Stepwise substitution in a nanobody directed at an acyl carrier protein

An acidic helical surface with nonpolar side chains set among its charges poses a mixed chemical problem for a binder. Positive groups can pair with the acids, but every charge or polar group buried without a partner costs something, and the nonpolar patches offer nothing to a charge. The target here is an acyl carrier protein from Elusimicrobiota, a member of the family that carries growing acyl chains during fatty acid synthesis. The binder is a nanobody, a single antibody domain that meets its target mainly through three loops, CDR1, CDR2 and CDR3. Both the complexes and the outcomes described below are computed from models, not measured, and whether any of these designs truly binds is unknown.

Target sequence: MIKEEIIRKVNDALIKEFELDPAVMKPDANFFADLGLDSLDAVDMVVVLEQAFKVKMRTNYEIGKIITLNDLYNYIEGLMKKNV

Starting nanobody sequence: QVQLVESGGGSVQAGGSLRLSCVASGDTDSLKALGWFRQAPGKEREGVAALRALSGTTYYADSVKGRFTVSLDNAKNTVYLQMNSLKPEDTALYYCAAQGPARRGNLEPESYDYWGQGTQVTVSA

Predicted starting complex, target first:
């Protein structure tokens, strides 16, 4: 799966699940400050993305560093490469 | 639109148990959370328990933790509140509530879009 497909699939899933405005879905958008999500939404976001990409996301130090959409795209890209 | 209908309220002596049910109908696929709230006369409505629909994670007010259990039957669109070891201070009108996708928060009444009419729970000493 190429990076552009990851971005589209992430954005579509999050916009649908949380009724986000597509106009705020910029790579540098912060999940809390810019997208208006809270820590409870973060738990739901993990489940949404695991279902969308058929992967298991780890709850470790790497997850804690995911602050922006671009961080998330890169993390998922890394997960998809490891499953080769 | 979502409609919520509670049932299972009643009178019970202290130490007893009751199970509340709430049937959700309408556009239920978009709901992020289902919760139980209660309001005693002259008091503010307070959060009792909530369940995140997607993750299944449950949350409880400190006053009911260990005694109450919230659960969801997705096939029946029904959320339950099992109330054990009931105390007179649990006496209240109990409401089922649902959180839509644009709301944020957990056990705060203002975080919920849809509400039932309430079912009375009365616990006598």
């Amino acid at each position: 799966m190429i990076k552009e497909e990851i971005i589209r699939k992430v954005n579509d899933a999050l916009i649908k699940e949380f009724e986000l405005d597509p106009a705020v879905m910029k790579p540098d958008a912060n999940f809390f400050a810019d997208l208006g999500l809270d820590s409870l939404d973060a738990v739901d976001m993990v489940v949404v993305l695991e279902q969308a990409f058929k992967v298991k996301m780890r709850t470790n130090y790497e997850i804690g560093k995911i602050i922006t959409l671009n961080d998330l795209y890169n993390y998922i890209e890394g997960l998809m490469k490891k499953n080769v | 639109q979502v409609q919520l209908v509670e049932s299972g309220g009643g009178s019970v002596q202290a130490g007893g148990s009751l199970r509340l049910s709430c049937v959700a109908s309408g556009d239920t696929d978009s709901l992020k959370a289902l919760g139980w709230f209660r309001q005693a006369p002259g008091k503010e409505r307070e959060g009792v328990a909530a369940l995140r629909a997607l993750s299944g994670t449950t949350y409880y007010a400190d006053s009911v933790k260990g005694r109450f259990t919230v659960s969801l039957d997705n096939a029946k669109n029904t959320v339950y509140l099992q109330m054990n070891s009931l105390k007179p201070e649990d006496t209240a009108l109990y409401y089922c509530a649902a959180q839509g996708p644009a709301r944020r928060g957990n056990l705060e009444p203002e975080s919920y879009d849809y509400w039932g009419q309430g079912t009375q729970v009365t616990v006598s000493a």

Residues are numbered sequentially along each chain, so the nanobody numbers do not follow an antibody numbering scheme. On the target, the surface of interest combines the acids Glu17, Glu19, Asp38, Asp41 and Asp44 with the nonpolar Phe18, Leu20, Leu40, Val43 and Val47. The starting nanobody has no reliably modelled placement on it. Each round below changes one or two nanobody residues in the running best, and a variant replaces the running best only if it is predicted to bind better.

The first round combines arginine 52 to leucine, in CDR2, with glycine 105 to lysine, in CDR3. The pair is predicted to be neutral, and the starting design remains the running best. One substitution removes a positive charge and the other adds one, but neither complex is modelled reliably enough to assign contacts, so the result has no structural explanation.

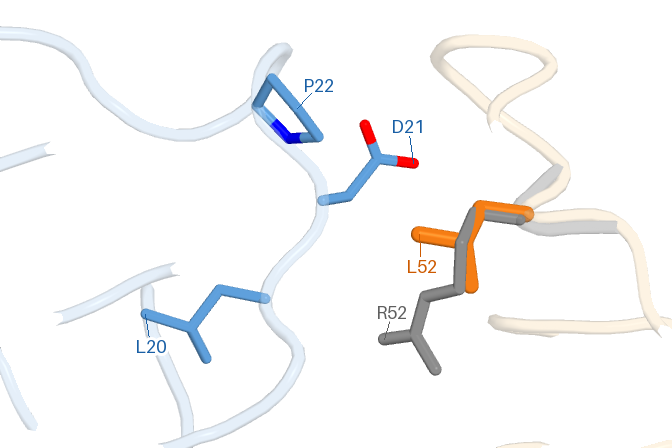
Arginine 52 to leucine, with the old side chain in gray, the new one in orange and target residues Leu20, Asp21 and Pro22 in blue; the old binder is laid onto the new pose. The close-ups each come from a single predicted structure, whose polar contacts are dashed; some don't hold up in repeat predictions, and the text doesn't count them.

In the second round, arginine 52 to leucine is joined by arginine 103 to glycine, in CDR3. This variant underperforms in silico and is set aside. Two positive charges are lost together, which could matter against an acidic surface, but without a dependable pose before or after, that remains a guess.

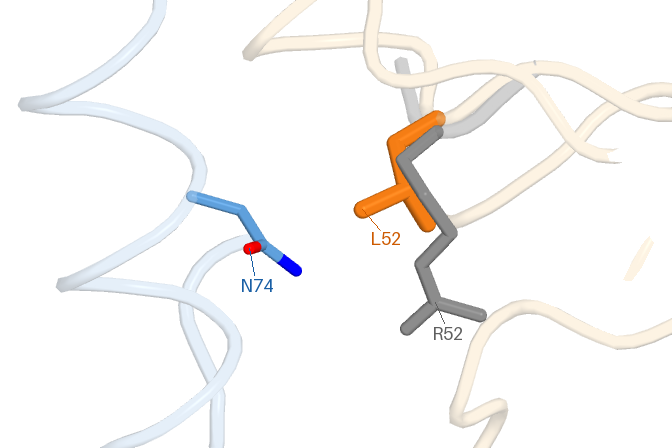
Arginine 52 to leucine beside target residue Asn74, with the old binder laid onto the new pose.

The third round pairs arginine 103 to glycine with glycine 105 to lysine, so that a positive charge in CDR3 is in effect moved by two positions. Predicted affinity decreases, and the starting design is kept. Again no contacts can be assigned with confidence, and the modelling gives no reason for the loss.

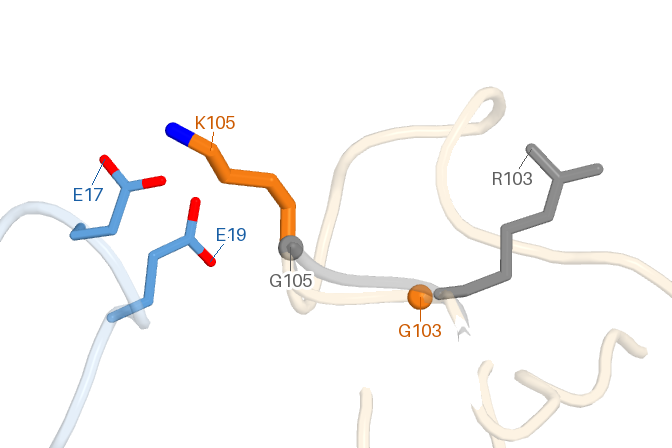
Arginine 103 to glycine and glycine 105 to lysine near target residues Glu17 and Glu19, with the old binder laid onto the new pose.

The fourth round changes two neighbors in CDR3, asparagine 106 to glutamine and leucine 107 to lysine. The predicted effect is positive, and both substitutions enter the running best. Gln106 now lies against the target's Leu40, whereas Lys107 has no lasting contact. Glutamine is one methylene longer than asparagine, which may help it reach Leu40, but the two changes were not tested apart.

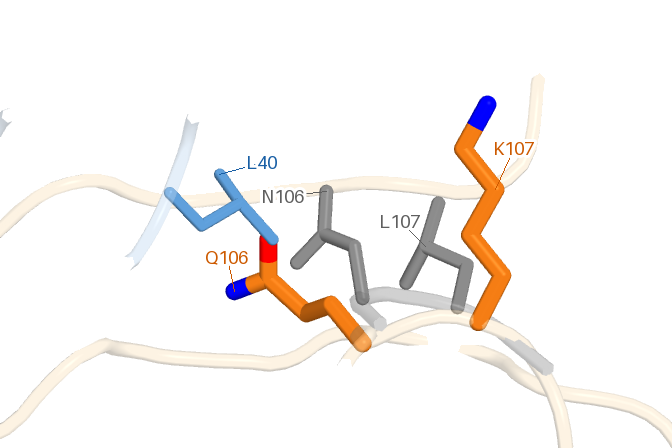
Asparagine 106 to glutamine and leucine 107 to lysine, with target residue Leu40.

The fifth round tests glycine 105 to lysine alone. It is predicted to be deleterious, and Gly105 stays. In the running best, the backbone of Gly105 hydrogen-bonds to the target's Asp38; with lysine, the modelled placement is no longer dependable. Glycine has no side chain, so the added bulk may disturb the loop in this particular background.

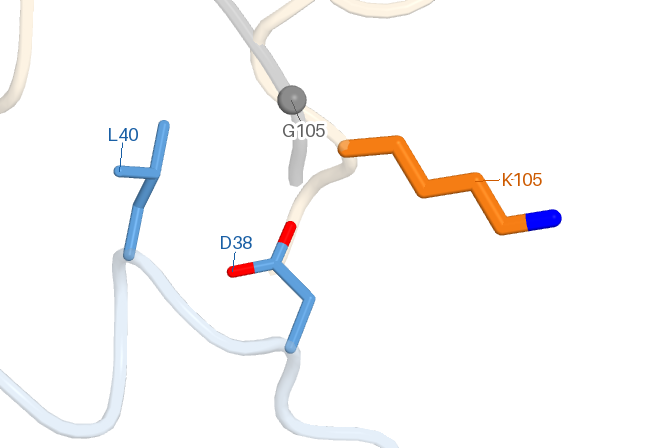
Glycine 105 to lysine, with target residues Asp38 and Leu40.

In the sixth round, proline 101 to arginine is combined with arginine 103 to glycine, both in CDR3. The variant outperforms the running best in silico and takes its place. Pro101 had rested against Phe18 and Glu19 of the target. Arg101 instead forms a salt bridge with Glu17, hydrogen-bonds to that residue's backbone, and lies along Glu17 and Glu19. Position 103 has no stable contact in either form. The new pairing of opposite charges is a plausible source of the gain, though the pair does not isolate it.

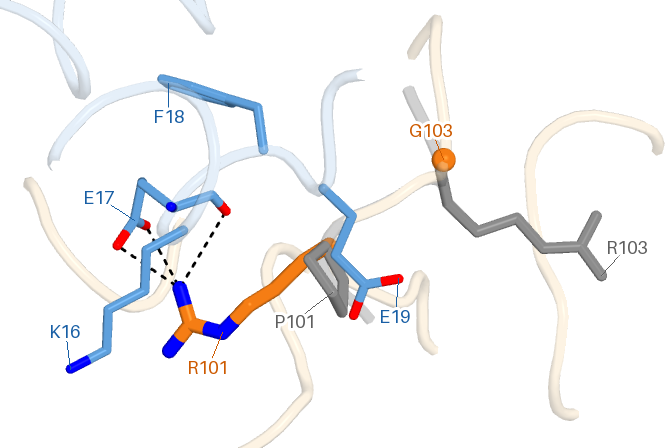
Proline 101 to arginine and arginine 103 to glycine, with target residues Lys16, Glu17, Phe18 and Glu19.

The seventh round joins threonine 57 to valine, in CDR2, with glycine 105 to lysine. A large predicted loss follows, and neither change is kept. Beforehand, Thr57 only grazes Leu40 and Val43 of the target, and Gly105 has a similarly light contact with Asp38; afterwards neither residue can be placed with confidence. Such slight contacts do not account for so large an effect, nor does the pair show which substitution is responsible.

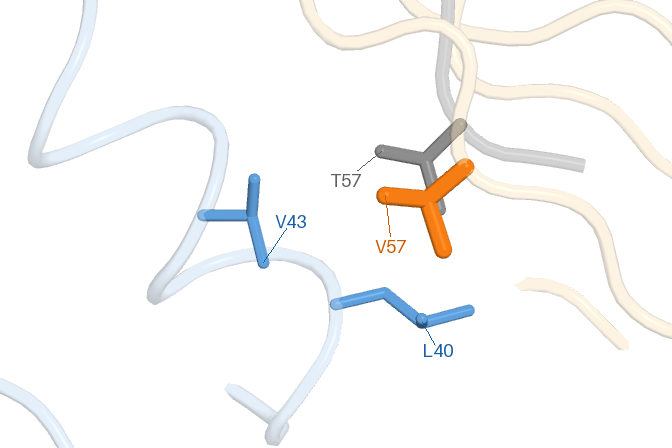
Threonine 57 to valine, with target residues Leu40 and Val43.

The eighth round makes two substitutions in CDR2, alanine 50 to valine and threonine 57 to valine. Predicted affinity increases, and both valines are carried forward. Val57 settles against the target's Val43, where Thr57 had made only passing contact, while position 50 touches nothing steadily in either form. Elsewhere, Gln106 gains a hydrogen bond to Ser39 and contact with Asp38. Replacing a hydroxyl with a methyl group plausibly suits the nonpolar Val43, although Val50 may also contribute.

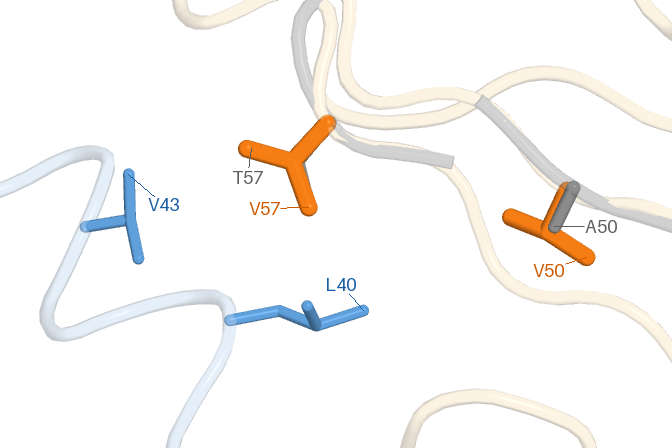
Alanine 50 to valine and threonine 57 to valine, with target residues Leu40 and Val43.

The ninth round returns to arginine 52 to leucine together with glycine 105 to lysine, now with a dependable pose to compare. The predicted effect is negative, and the running best is unchanged. Arg52 had formed salt bridges with Asp38, Asp41 and Asp44; Leu52 gives these up and packs against Leu40 and Val43. Lys105 lies against Gly36 and its backbone hydrogen-bonds to Asp41. Nearby, the nanobody's Lys32 exchanges a salt bridge with Asp41 for one with Glu17, and Leu54 leaves Asp44. In this background, the nonpolar contact may not repay the lost charge pairs.

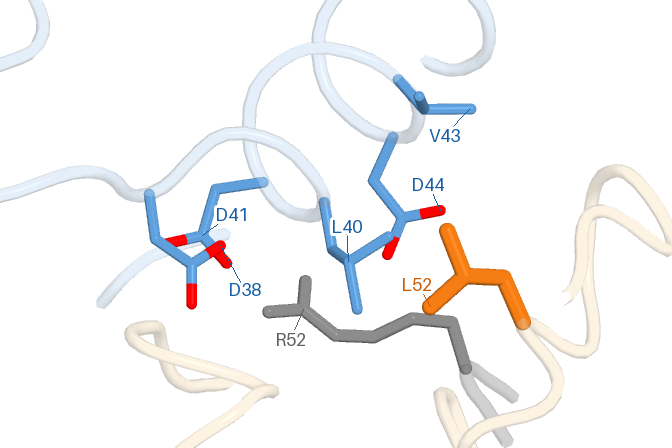
Arginine 52 to leucine, with target residues Asp38, Leu40, Asp41, Val43 and Asp44.

Serine 55 to isoleucine, in CDR2, is the only change in the tenth round. It is predicted to be strongly deleterious and is rejected. Ser55 hydrogen-bonds to the target's Asp44, and the variant has no trustworthy placement. Isoleucine is bulkier and its side chain cannot hydrogen-bond, which probably makes it a poor partner for an acid.

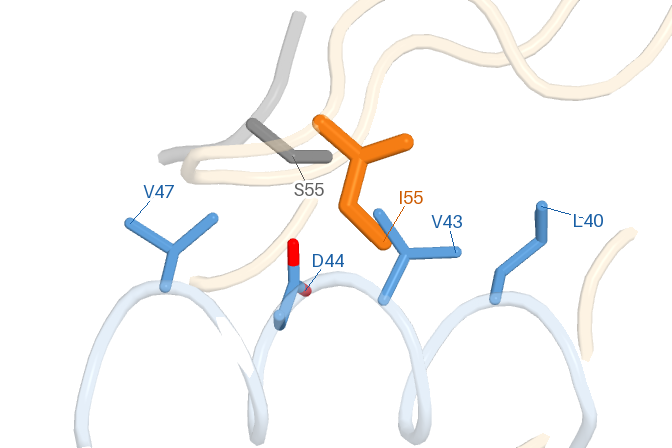
Serine 55 to isoleucine, with target residues Leu40, Val43, Asp44 and Val47; the variant is laid onto the earlier design's pose.

The eleventh round combines arginine 52 to leucine with glutamine 99 to methionine, at the start of CDR3. This time there is a predicted gain, and both substitutions join the running best. The pose shifts. Leu52 again trades three salt bridges for contact with Leu40 and Val43, Lys32 again turns to Glu17, and Val50 now reaches Leu40. Position 99 has no steady contact before or after. Leucine suits its nonpolar neighbors, but it made the same contacts in the ninth round, so they cannot by themselves explain the different outcome.

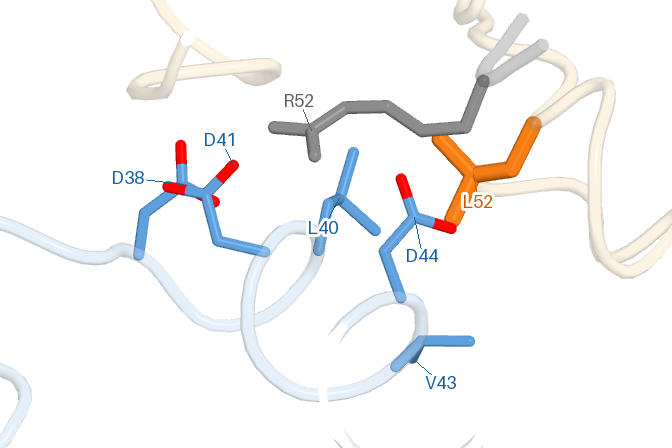
Arginine 52 to leucine, with target residues Asp38, Leu40, Asp41, Val43 and Asp44.

Glycine 105 to lysine is tested alone once more in the twelfth round. Here it is predicted to be beneficial and is retained. The backbone hydrogen bond from position 105 to Asp41 survives, and the new side chain also lies against Gly36. A positive charge near these acids may help, provided the loop tolerates the side chain. This design differs from the ninth-round variant only by Met99, so methionine is predicted to help in this context, for reasons the contacts do not reveal.

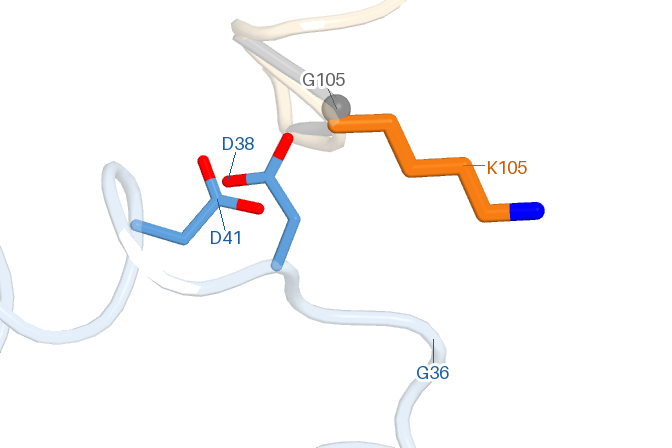
Glycine 105 to lysine, with target residues Gly36, Asp38 and Asp41.

The thirteenth round introduces two arginines in CDR3, glutamine 106 to arginine and glutamate 108 to arginine. The variant falls far short of the running best in silico and is discarded. Gln106 had hydrogen-bonded to Asp41 and Asp44, lain against Leu40, and used its backbone to hydrogen-bond to Asp38; Glu108 had only brushed Asp38. No reliable interface remains. Added positive charge evidently does not ensure a predicted gain here, perhaps because arginine is too large for the space glutamine fills, but the two changes are not separated.

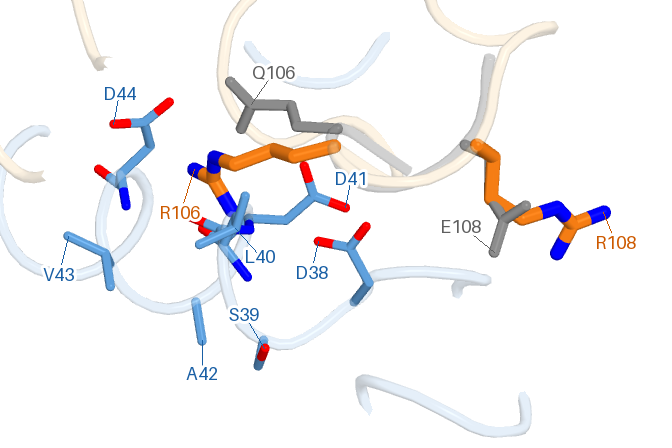
Glutamine 106 to arginine and glutamate 108 to arginine, with target residues Asp38, Ser39, Leu40, Asp41, Ala42, Val43 and Asp44; the variant is laid onto the earlier design's pose.

In the fourteenth round, valine 57 to alanine is made alone. Predicted affinity decreases sharply, and Val57 stays. Its side chain packs against the target's Val43, and the shorter alanine leaves no dependable pose. The likely reason is lost nonpolar contact.

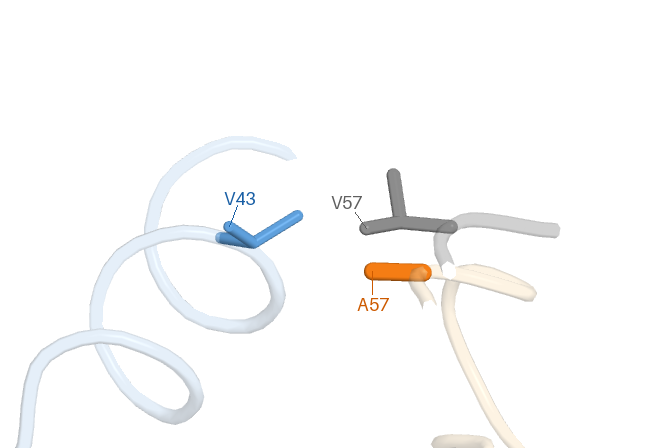
Valine 57 to alanine, with target residue Val43.

The fifteenth round pairs leucine 52 to phenylalanine with arginine 104 to threonine, in CDR3. The predicted effect is strongly negative, and the running best stands. The variant adopts a different pose, in which Phe52 meets Asp21 instead of Leu40 and Val43. Arg104 had hydrogen-bonded to the backbone of Phe18, Glu19 and Leu35 while lying against Phe18, Leu20 and Leu37; Thr104 contacts only Leu35 and Gly36. Threonine is probably too short to replace arginine, though the larger Phe52 may share the blame.

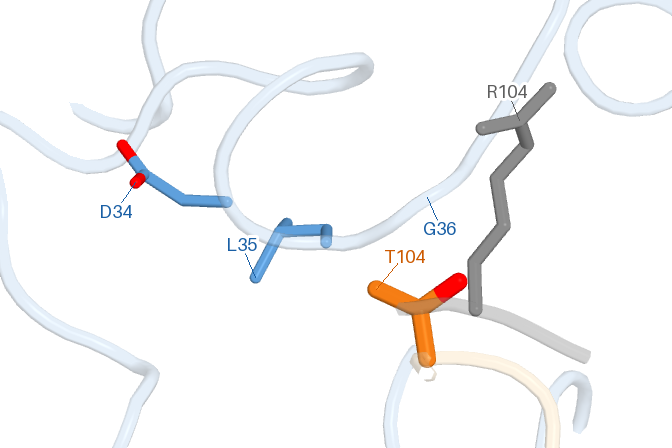
Arginine 104 to threonine, with target residues Asp34, Leu35 and Gly36; the old binder is laid onto the new pose.

Two tyrosines enter in the sixteenth round, leucine 54 to tyrosine in CDR2 and glutamine 106 to tyrosine in CDR3. A large predicted loss results, and neither is kept. Leu54 had packed against Val47, and Gln106 had held its contacts with Asp38, Leu40, Asp41 and Asp44; the variant has no dependable placement. Tyrosine's bulky ring may not fit at one or both positions.

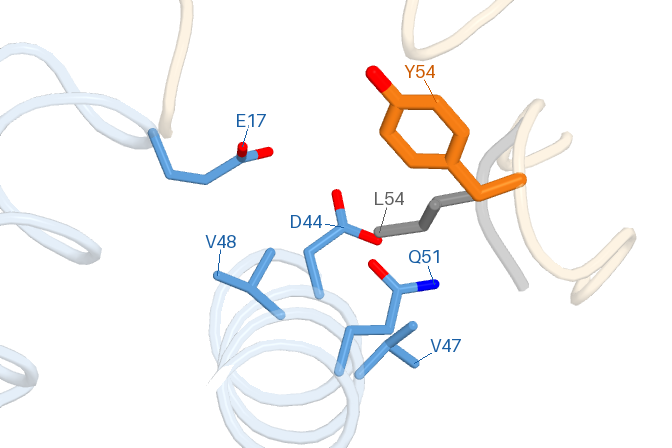
Leucine 54 to tyrosine, with target residues Glu17, Asp44, Val47, Val48 and Gln51; the variant is laid onto the earlier design's pose.

The seventeenth round combines lysine 32 to arginine, in CDR1, with alanine 102 to serine, in CDR3. Despite their modest chemistry, the changes are predicted to be strongly deleterious together, and both are rejected. Lys32 had formed a salt bridge with Glu17 and a hydrogen bond to its backbone, while Ala102 had rested against Glu19. Arginine keeps the positive charge, so loss of charge cannot be the reason, and the contacts do not identify another.

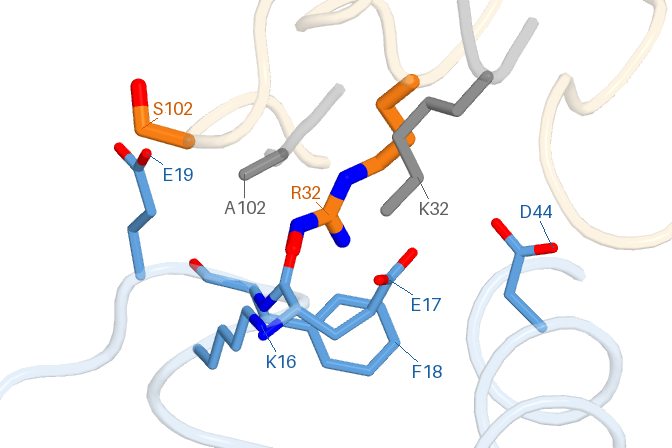
Lysine 32 to arginine and alanine 102 to serine, with target residues Lys16, Glu17, Phe18, Glu19 and Asp44.

The overall best is therefore the twelfth-round design, which carries nine substitutions and is predicted to bind far better than the starting nanobody, through a confidently modelled interface.

Final nanobody sequence: QVQLVESGGGSVQAGGSLRLSCVASGDTDSLKALGWFRQAPGKEREGVAVLLALSGVTYYADSVKGRFTVSLDNAKNTVYLQMNSLKPEDTALYYCAAMGRAGRKQKEPESYDYWGQGTQVTVSA

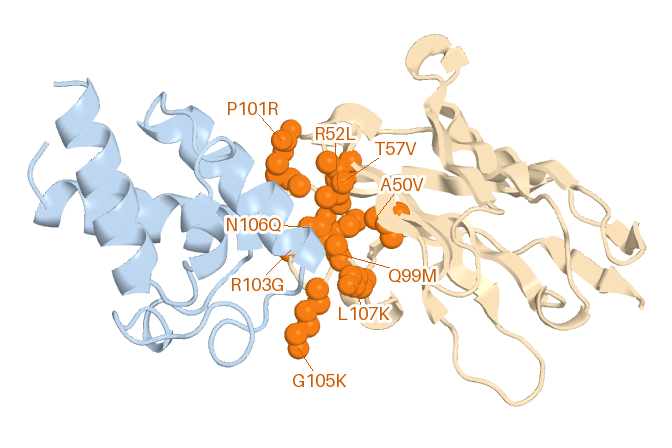
The whole final complex, with the target in pale blue, the binder in pale orange, and the side chains that differ from the start as orange spheres.

The predictions favor a binder that divides its work between two kinds of surface. Around Leu40, Val43 and Val47, CDR2 supplies compact nonpolar side chains: Val50, Leu52, Leu54 and Val57. The evidence is firmest at position 57, where trimming valine to alanine alone is costly. At position 52, leucine is favored only alongside Met99, and phenylalanine fails only in company with another change. Ser55 is best left small and polar beside Asp44.

Around the acids, the predictions favor positive or hydrogen-bonding groups of the right size. Lys32 pairs with Glu17 in the final model, a role Arg101 played earlier; Arg101 has no listed contact there. Arg104 reaches the backbone of Phe18, Glu19 and Leu35. Gln106 bonds to Asp41 and Asp44, and Lys107 to Ser39, while both use their backbones to hold Asp38. Gly103 makes a backbone-to-backbone hydrogen bond with Glu17, yet glycine there was favored only when it arrived with Arg101.

What to avoid is bulk or charge added without regard to fit. Arginine and tyrosine at position 106 both came with large predicted losses, though never alone, and even the exchange of Lys32 for arginine was part of a failing pair. Lysine 105 carries the broadest lesson: unfavorable alone in one background and favorable in another, it shows that a substitution should be judged again whenever its surroundings change.